Shaping a nanobody against a VRR-NUC domain-containing protein

This site on a VRR-NUC domain-containing protein poses a problem of mixed chemistry. Its largely helical surface sets nonpolar side chains beside charged ones, so a binder must shield the former from water while leaving the latter solvated or paired.

Target sequence: MLDDEPMIELEGDRKKGKVEKRKLLERDIENAVCKYARDRYGMKAEKFTSPGRRAVPDRLFTVPCRRQGGFLFFIEFKAPGKKPTEKQERDHEERRQMGCKVFVVDDIDRGKKIVDAMYAFASEL

Starting nanobody: QLQLVESGGGLVQAGGSMRLSCAASRNVADLIVGWHRQAPGKQRELVAKILYTIIAYADSVKGRFTISRDNTKNTVYLQMNSLKVEDTAVYYCAARNPTSRKPYWGQGTQVTVSS

Backbone model:
């Protein structure tokens, strides 16, 4: 199996004439997207857990809006190139069938685009 | 830079169906694409919008109208069923970046529902 985990450059590494790379972890992507959502839009981005059920999405986002019933979405974070497990895909699809918005994100920029889109969608209704 | 061309409008009897098309000059998969309508003497109002798999409808059209898209044709559709006289309006296609409030608009297409 080929390792398709991307490497990122940390600020400052290039000024010394060398490139230090480390794996971009799922946690790094999750932290960046959640921080972006909180800082830019005032969202809540809370860990989502269900005792006895491990296949649930990682984060529940709450959008600050005046929609009756609220506006919520889930993101499952993955390291770059990784996919949800079969159990996770079944859980996600069950939630989508109930009308929930569930996204899979393995890239910081894509996660930010989803956050932007959800805010725009919620704010204009 | 982005052009939107609506088609499919016309005259239809109440209870009938009609499908509008919005052909975009380039890929709109990452844009919020929506249908708005403006009846005589009224303000333009949102009818439906789509981004990715996320869809929203105005309450007045829920269950009767369906928005969809074909990204291979850069086209967004509005299927209108169970049409009512109050659905009579000029229908406009709009597209915008989620981080921008400035939409691109099409020219509009007239839908007239007769009793």
């Amino acid at each position: 199996m080929l390792d398709d985990e991307p490497m990122i450059e940390l600020e400052g590494d290039r000024k010394k004439g060398k490139v230090e790379k480390r794996k971009l972890l799922e946690r790094d992507i999750e932290n960046a997207v959640c921080k972006y959502a909180r800082d830019r839009y005032g969202m809540k981005a809370e860990k989502f857990t269900s005792p006895g059920r491990r296949a649930v999405p990682d984060r529940l986002f709450t959008v600050p809006c005046r929609r009756q019933g609220g506006f919520l979405f889930f993101i499952e974070f993955k390291a770059p190139g990784k996919k949800p497990t079969e159990k996770q895909e079944r859980d996600h699809e069950e939630r989508r069938q109930m009308g929930c918005k569930v996204f899979v994100v393995d890239d910081i920029d894509r996660g930010k685009k989803i956050v932007d889109a959800m805010y725009a969608f919620a704010s204009e209704l | 830079q982005l052009q939107l061309v609506e088609s499919g409008g016309g005259l239809v009897q109440a209870g009938g169906s009609m499908r509008l098309s919005c052909a975009a000059s380039r890929n709109v998969a990452d844009l919020i694409v929506g249908w708005h309508r403006q009846a005589p003497g009224k303000q333009r109002e949102l009818v439906a919008k789509i981004l990715y798999t996320i869809i929203a409808y105005a309450d007045s059209v829920k269950g009767r109208f369906t928005i969809s898209r074909d990204n291979t044709k850069n086209t967004v559709y509005l299927q209108m069923n169970s049409l009512k006289v109050e659905d009579t309006a000029v229908y406009y296609c709009a597209a915008r970046n989620p981080t921008s409030r400035k939409p691109y608009w099409g020219q509009g297409t007239q839908v007239t529902v007769s009793s």

All structures and binding effects here are computed, not measured. Each design is ranked against the template, the best design so far, and every substitution is in the binder.

Binder P103, in the CDR3 loop, has no steady contact with the target. Is P103R likely to hurt binding?

Result: No, it is predicted to help greatly, and P103R enters the template. The arginine also lacks a steady partner, although binder T99 now hydrogen-bonds to target D116 instead of just resting against it. These contacts do not readily explain so large a gain.

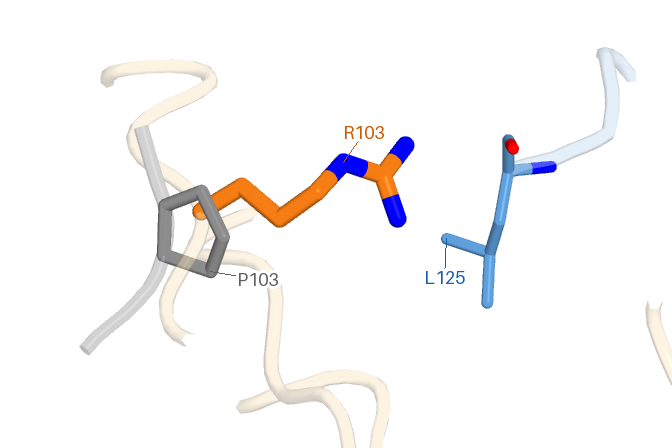
P103R near target L125, with the old side chain gray, the new one orange and the target blue. Throughout, dashed lines are the polar contacts of just the one model drawn; the description keeps to bonds found in a majority of the models.

Binder I55, in CDR2, only grazes target F121. Is I55L an upgrade or a downgrade?

Result: Neither; the prediction is a sideways move, and the template stays. Leucine grazes the same ring, so its different branching probably matters little.

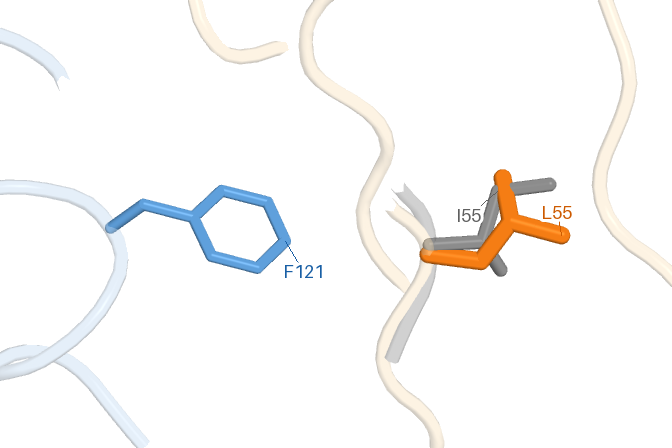
I55L beside target F121.

Binder K49, in CDR2, lies against target F121 and hydrogen-bonds to its backbone, close to the like charge of target R67. Which binds more tightly, K49F or the template?

Result: The template, by a wide predicted margin. The variant cannot be placed reliably on the target. Phenylalanine's side chain donates no hydrogen bond, a loss that may outweigh any relief from charge repulsion.

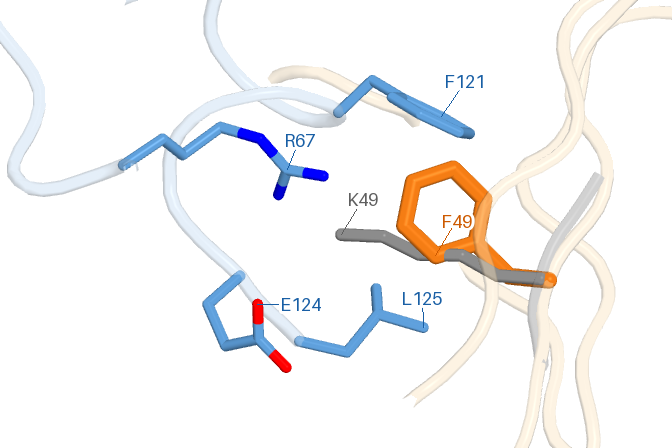
K49F laid onto the template's pose, with target R67, F121, E124 and L125.

Binder P98, in CDR3, rests on target A117. Would P98A weaken the interaction?

Result: Yes, the computed loss is large. Alanine still reaches target A117, but binder Y52 leaves target M118 and binder T99 loses its hydrogen bond. Proline's rigid ring may hold the loop in a shape that supports other contacts.

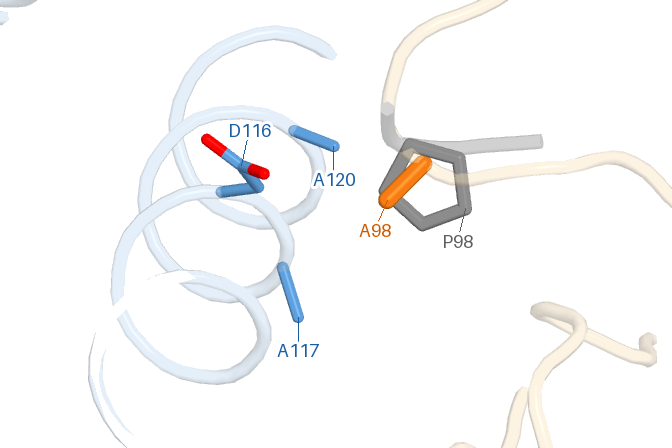
P98A with target D116, A117 and A120.

Binder Y52, in CDR2, nestles against target F103, A117 and M118. Is Y52E a step up or down?

Result: A long step down in predicted binding, with no dependable bound arrangement. A carboxylate is probably a poor replacement for an aromatic ring among these nonpolar groups.

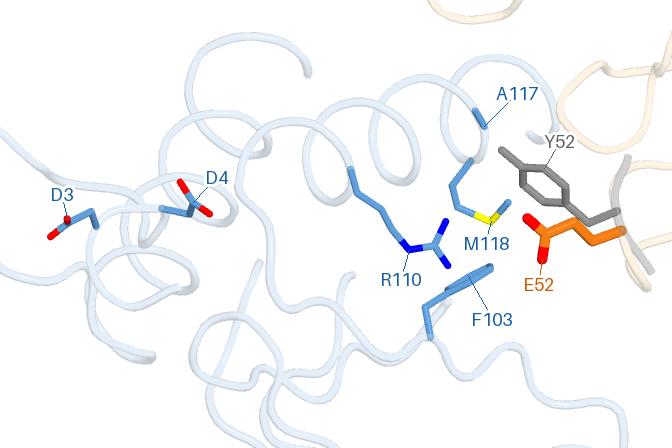
Y52E with target F103, R110, A117 and M118.

Y52I offers the tyrosine's three partners a branched hydrocarbon. Does this design or the template hold the target better?

Result: The template is expected to bind far better. Again no trustworthy pose emerges, suggesting that hydrophobicity cannot replace the ring's shape and reach.

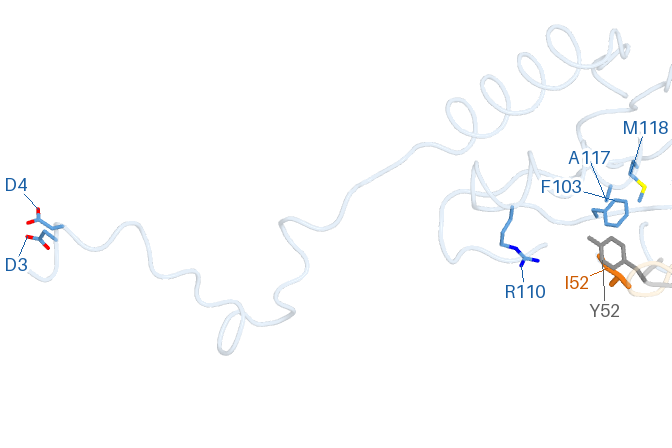
Y52I with target F103, R110, A117 and M118.

Binder R96, in CDR3, pairs with target E124 in the starting design, but only brushes it and target A120 in the template. Is R96L likely to do harm?

Result: No, modelled binding improves, and R96L joins the template. Leucine makes only light contact with target A120. The benefit may come from removing a poorly paired charge at the interface.

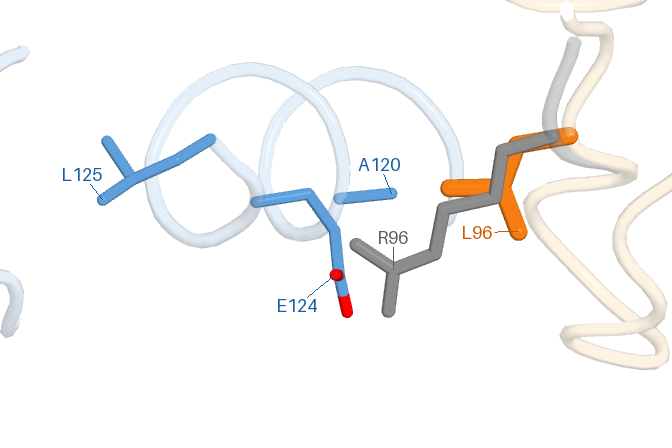
R96L with target A120, E124 and L125.

Binder T99, in CDR3, hydrogen-bonds to target D116. Is T99N an upgrade or a downgrade?

Result: Neither, by prediction, so threonine stays. Asparagine keeps the bond and reaches target K113, while binder P98 loses contact with target D116. The gain and loss may cancel.

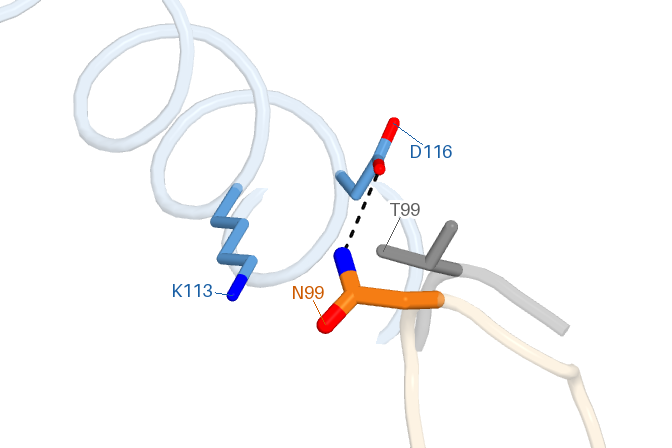
T99N with target K113 and D116.

T99S removes a methyl group from that same partner of target D116. Which binds more tightly, this design or the template?

Result: They look equivalent in the model, and the template stands. Serine preserves the hydrogen bond, so the methyl seems dispensable.

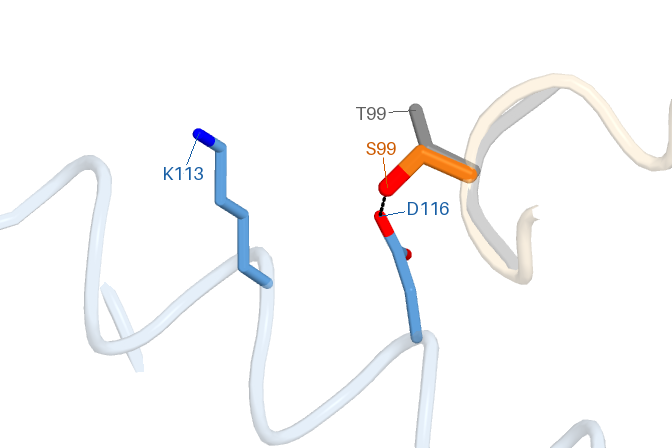
T99S with target K113 and D116.

Binder I32, in CDR1, presses against target A120 and F121. Does I32N hurt the interaction?

Result: Yes, predicted binding falls sharply. Asparagine only skims both residues, and binder D30 loses its salt bridge to target R110. A polar amide likely suits this nonpolar patch poorly.

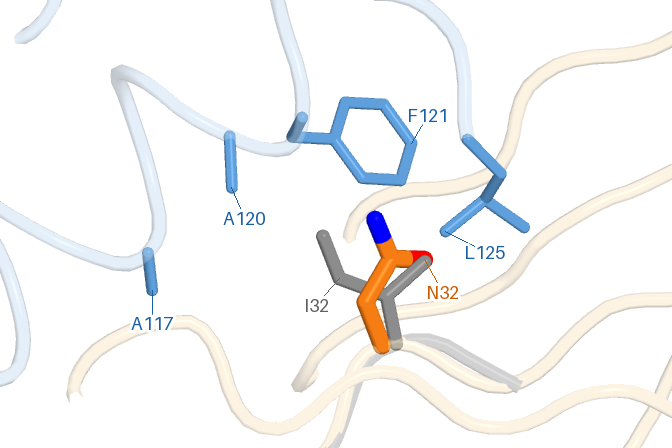
I32N with target A117, A120, F121 and L125.

Y52G removes the binder side chain that covers target F103, A117 and M118. Is that a gain or a loss?

Result: A predicted loss. Glycine makes no lasting contact, and the bridge from binder D30 to target R110 disappears. The penalty is milder than with glutamate or isoleucine, perhaps because a gap costs less than an ill-fitting group.

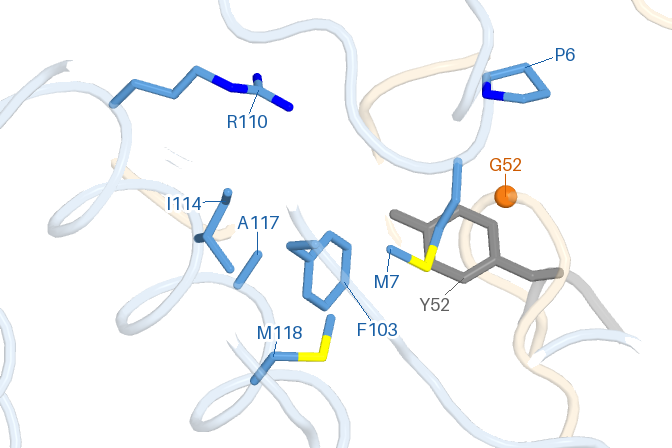
Y52G with target F103, R110, I114, A117 and M118.

Y52Q replaces the same ring with a flexible, neutral amide. Which is the tighter binder, this design or the template?

Result: The template, according to the prediction. Glutamine finds no steady partner, and both the binder's D30 bridge and its T99 hydrogen bond are lost. The ring's packing may help seat the other loops.

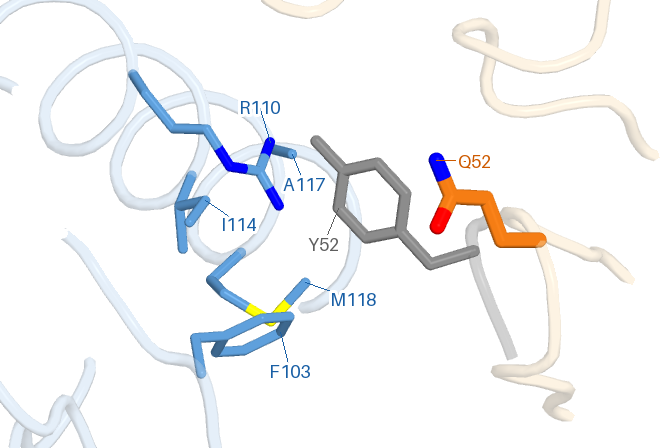
Y52Q with target F103, I114, A117 and M118.

Binder L51, in CDR2, sits against target A117 and F121. Is L51Y likely to impair binding?

Result: Yes, computed binding worsens. Tyrosine adds target M118, binder I54 gains target F103, and binder Y52 hydrogen-bonds to target R110. However, Y52 leaves target F103 and M118, and binder D30 loses its bridge. The extra bulk seems to displace its neighbor.

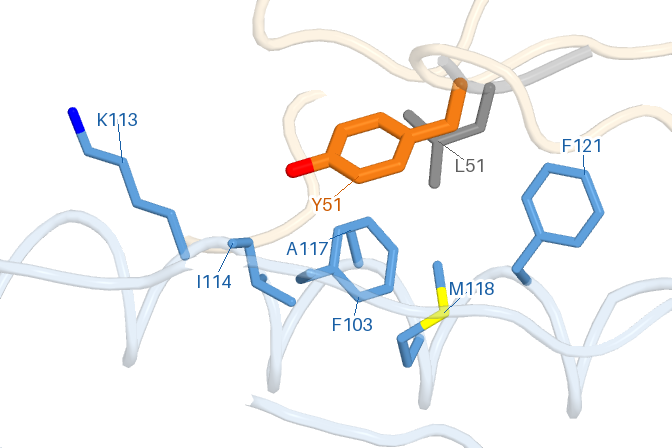
L51Y with target F103, A117, M118 and F121.

L51V shortens that same side chain facing target A117 and F121. Is it an upgrade or a downgrade?

Result: A predicted upgrade, and L51V is carried forward. Valine keeps only target F121. Binder Y52 trades target M118 for I114, binder I54 gains target F103, and binder D30 adds a salt bridge to target K113. A smaller residue may let the surrounding loops settle more favorably.

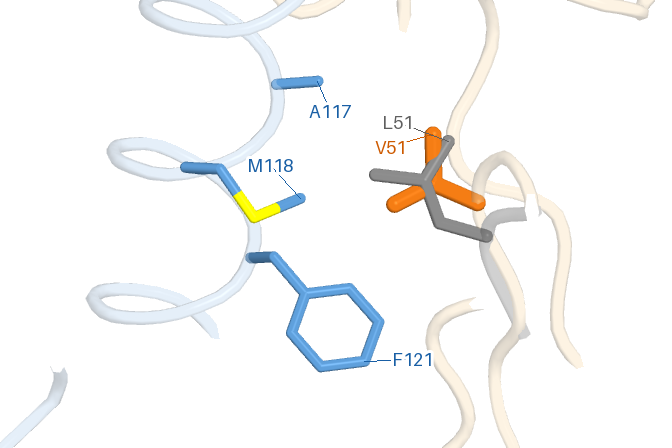
L51V with target A117, M118 and F121.

I32S puts a small hydroxyl-bearing residue where the binder's isoleucine meets target A120 and F121. Does this design or the template bind more tightly?

Result: The template is strongly favored in the prediction. Serine merely brushes target E124, and binder framework residue L46 loses target L125. A new salt bridge from binder K49 to target E124 apparently cannot repay the lost nonpolar contact.

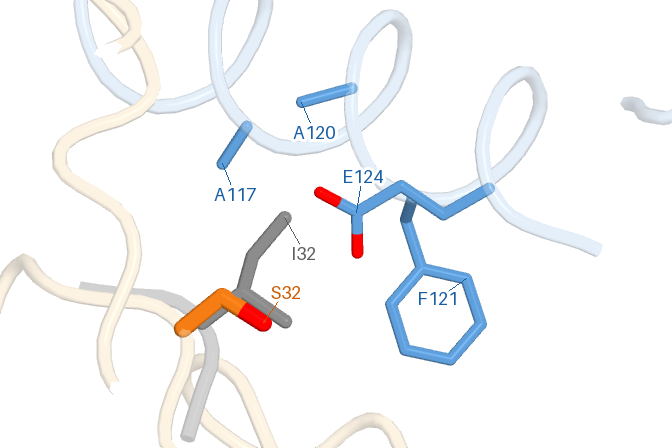
I32S with target A120, F121 and E124.

Binder I55 still only skims target F121. Would I55L hurt in the current template?

Result: No, expected binding stays about the same, and isoleucine is retained. Leucine's contact is equally faint, consistent with a peripheral position.

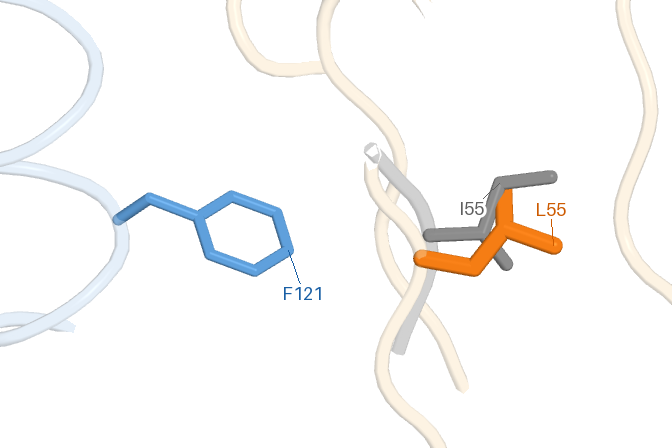
I55L next to target F121.

Binder A56, in CDR2, tucks against target F121. Is A56V a step up or down?

Result: A step down in modelled binding. Valine keeps that contact and binder D30 now leans on target K113, but binder L46 parts from target L125. The larger side chain may wedge the surfaces apart.

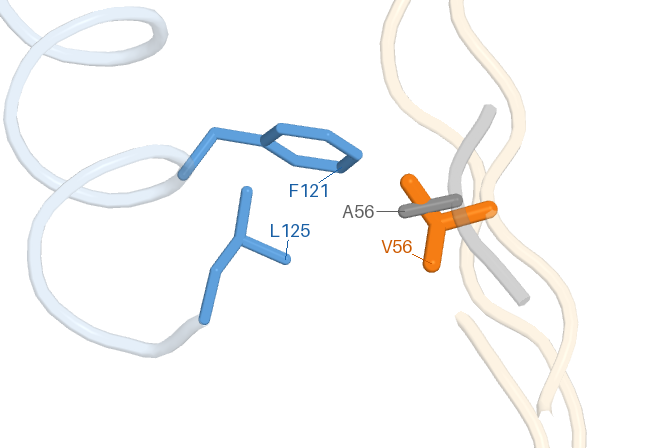
A56V with target F121 and L125.

I32L moves a branch in the binder side chain covering target A120 and F121. Which binds more tightly, this design or the template?

Result: Neither; their predicted binding is similar, and the template is kept. Leucine holds both contacts, probably because it matches isoleucine in size and hydrophobicity. Binder P98 gains target A120 and binder T99 gains a backbone hydrogen bond with target R40, without clear benefit.

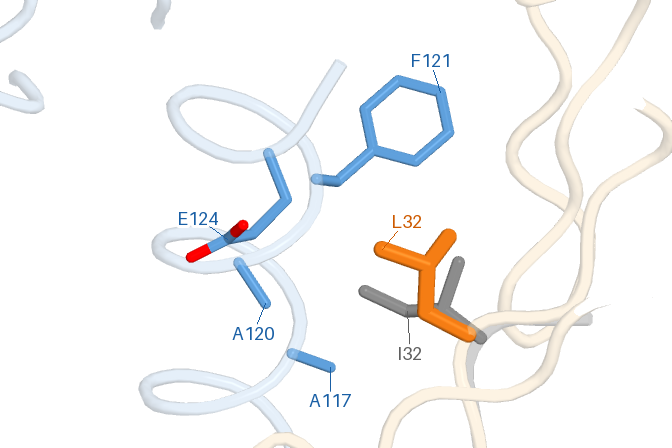
I32L with target A117, A120, F121 and E124.

The best design overall is L51V/R96L/P103R, predicted to bind far better than the start, with a confidently modelled interface.

Final sequence: QLQLVESGGGLVQAGGSMRLSCAASRNVADLIVGWHRQAPGKQRELVAKIVYTIIAYADSVKGRFTISRDNTKNTVYLQMNSLKVEDTAVYYCAALNPTSRKRYWGQGTQVTVSS

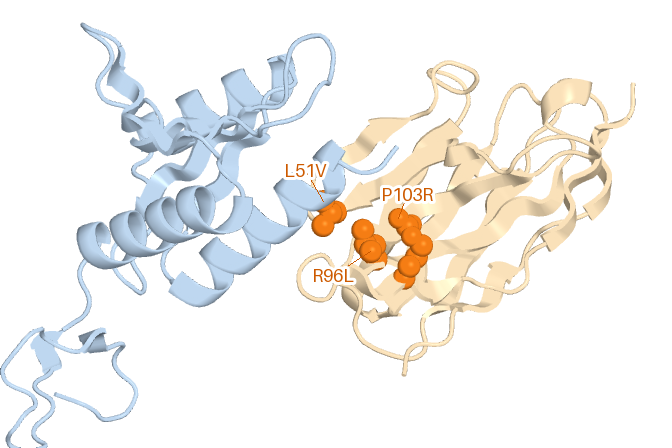
The final complex, with the target pale blue, the binder pale orange and the side chains that differ from the start as orange spheres.

The predictions favor a closely fitted nonpolar core around target F121, built from binder I32, V51, I54, A56 and the stem of K49. On the binder, they prefer isoleucine or leucine at 32, compact valine at 51 and alanine at 56. They also favor tyrosine at 52 to cover target F103, I114 and A117, lysine at 49 to bond with the target backbone, and proline at 98 against target D116 and A117.

Polar contacts surround that core in the final model. Binder D30 pairs with target R110 and K113, and binder R101 and R103 both reach target E124, although positions 30 and 101 are never varied. Arginine is strongly favored over proline at binder position 103, yet leucine outranks arginine at 96. Threonine, serine and asparagine serve about equally at 99 as partners for target D116.

The predictions argue against small polar residues at binder position 32, extra bulk at 51 or 56, and giving up the binder's K49, Y52 or P98.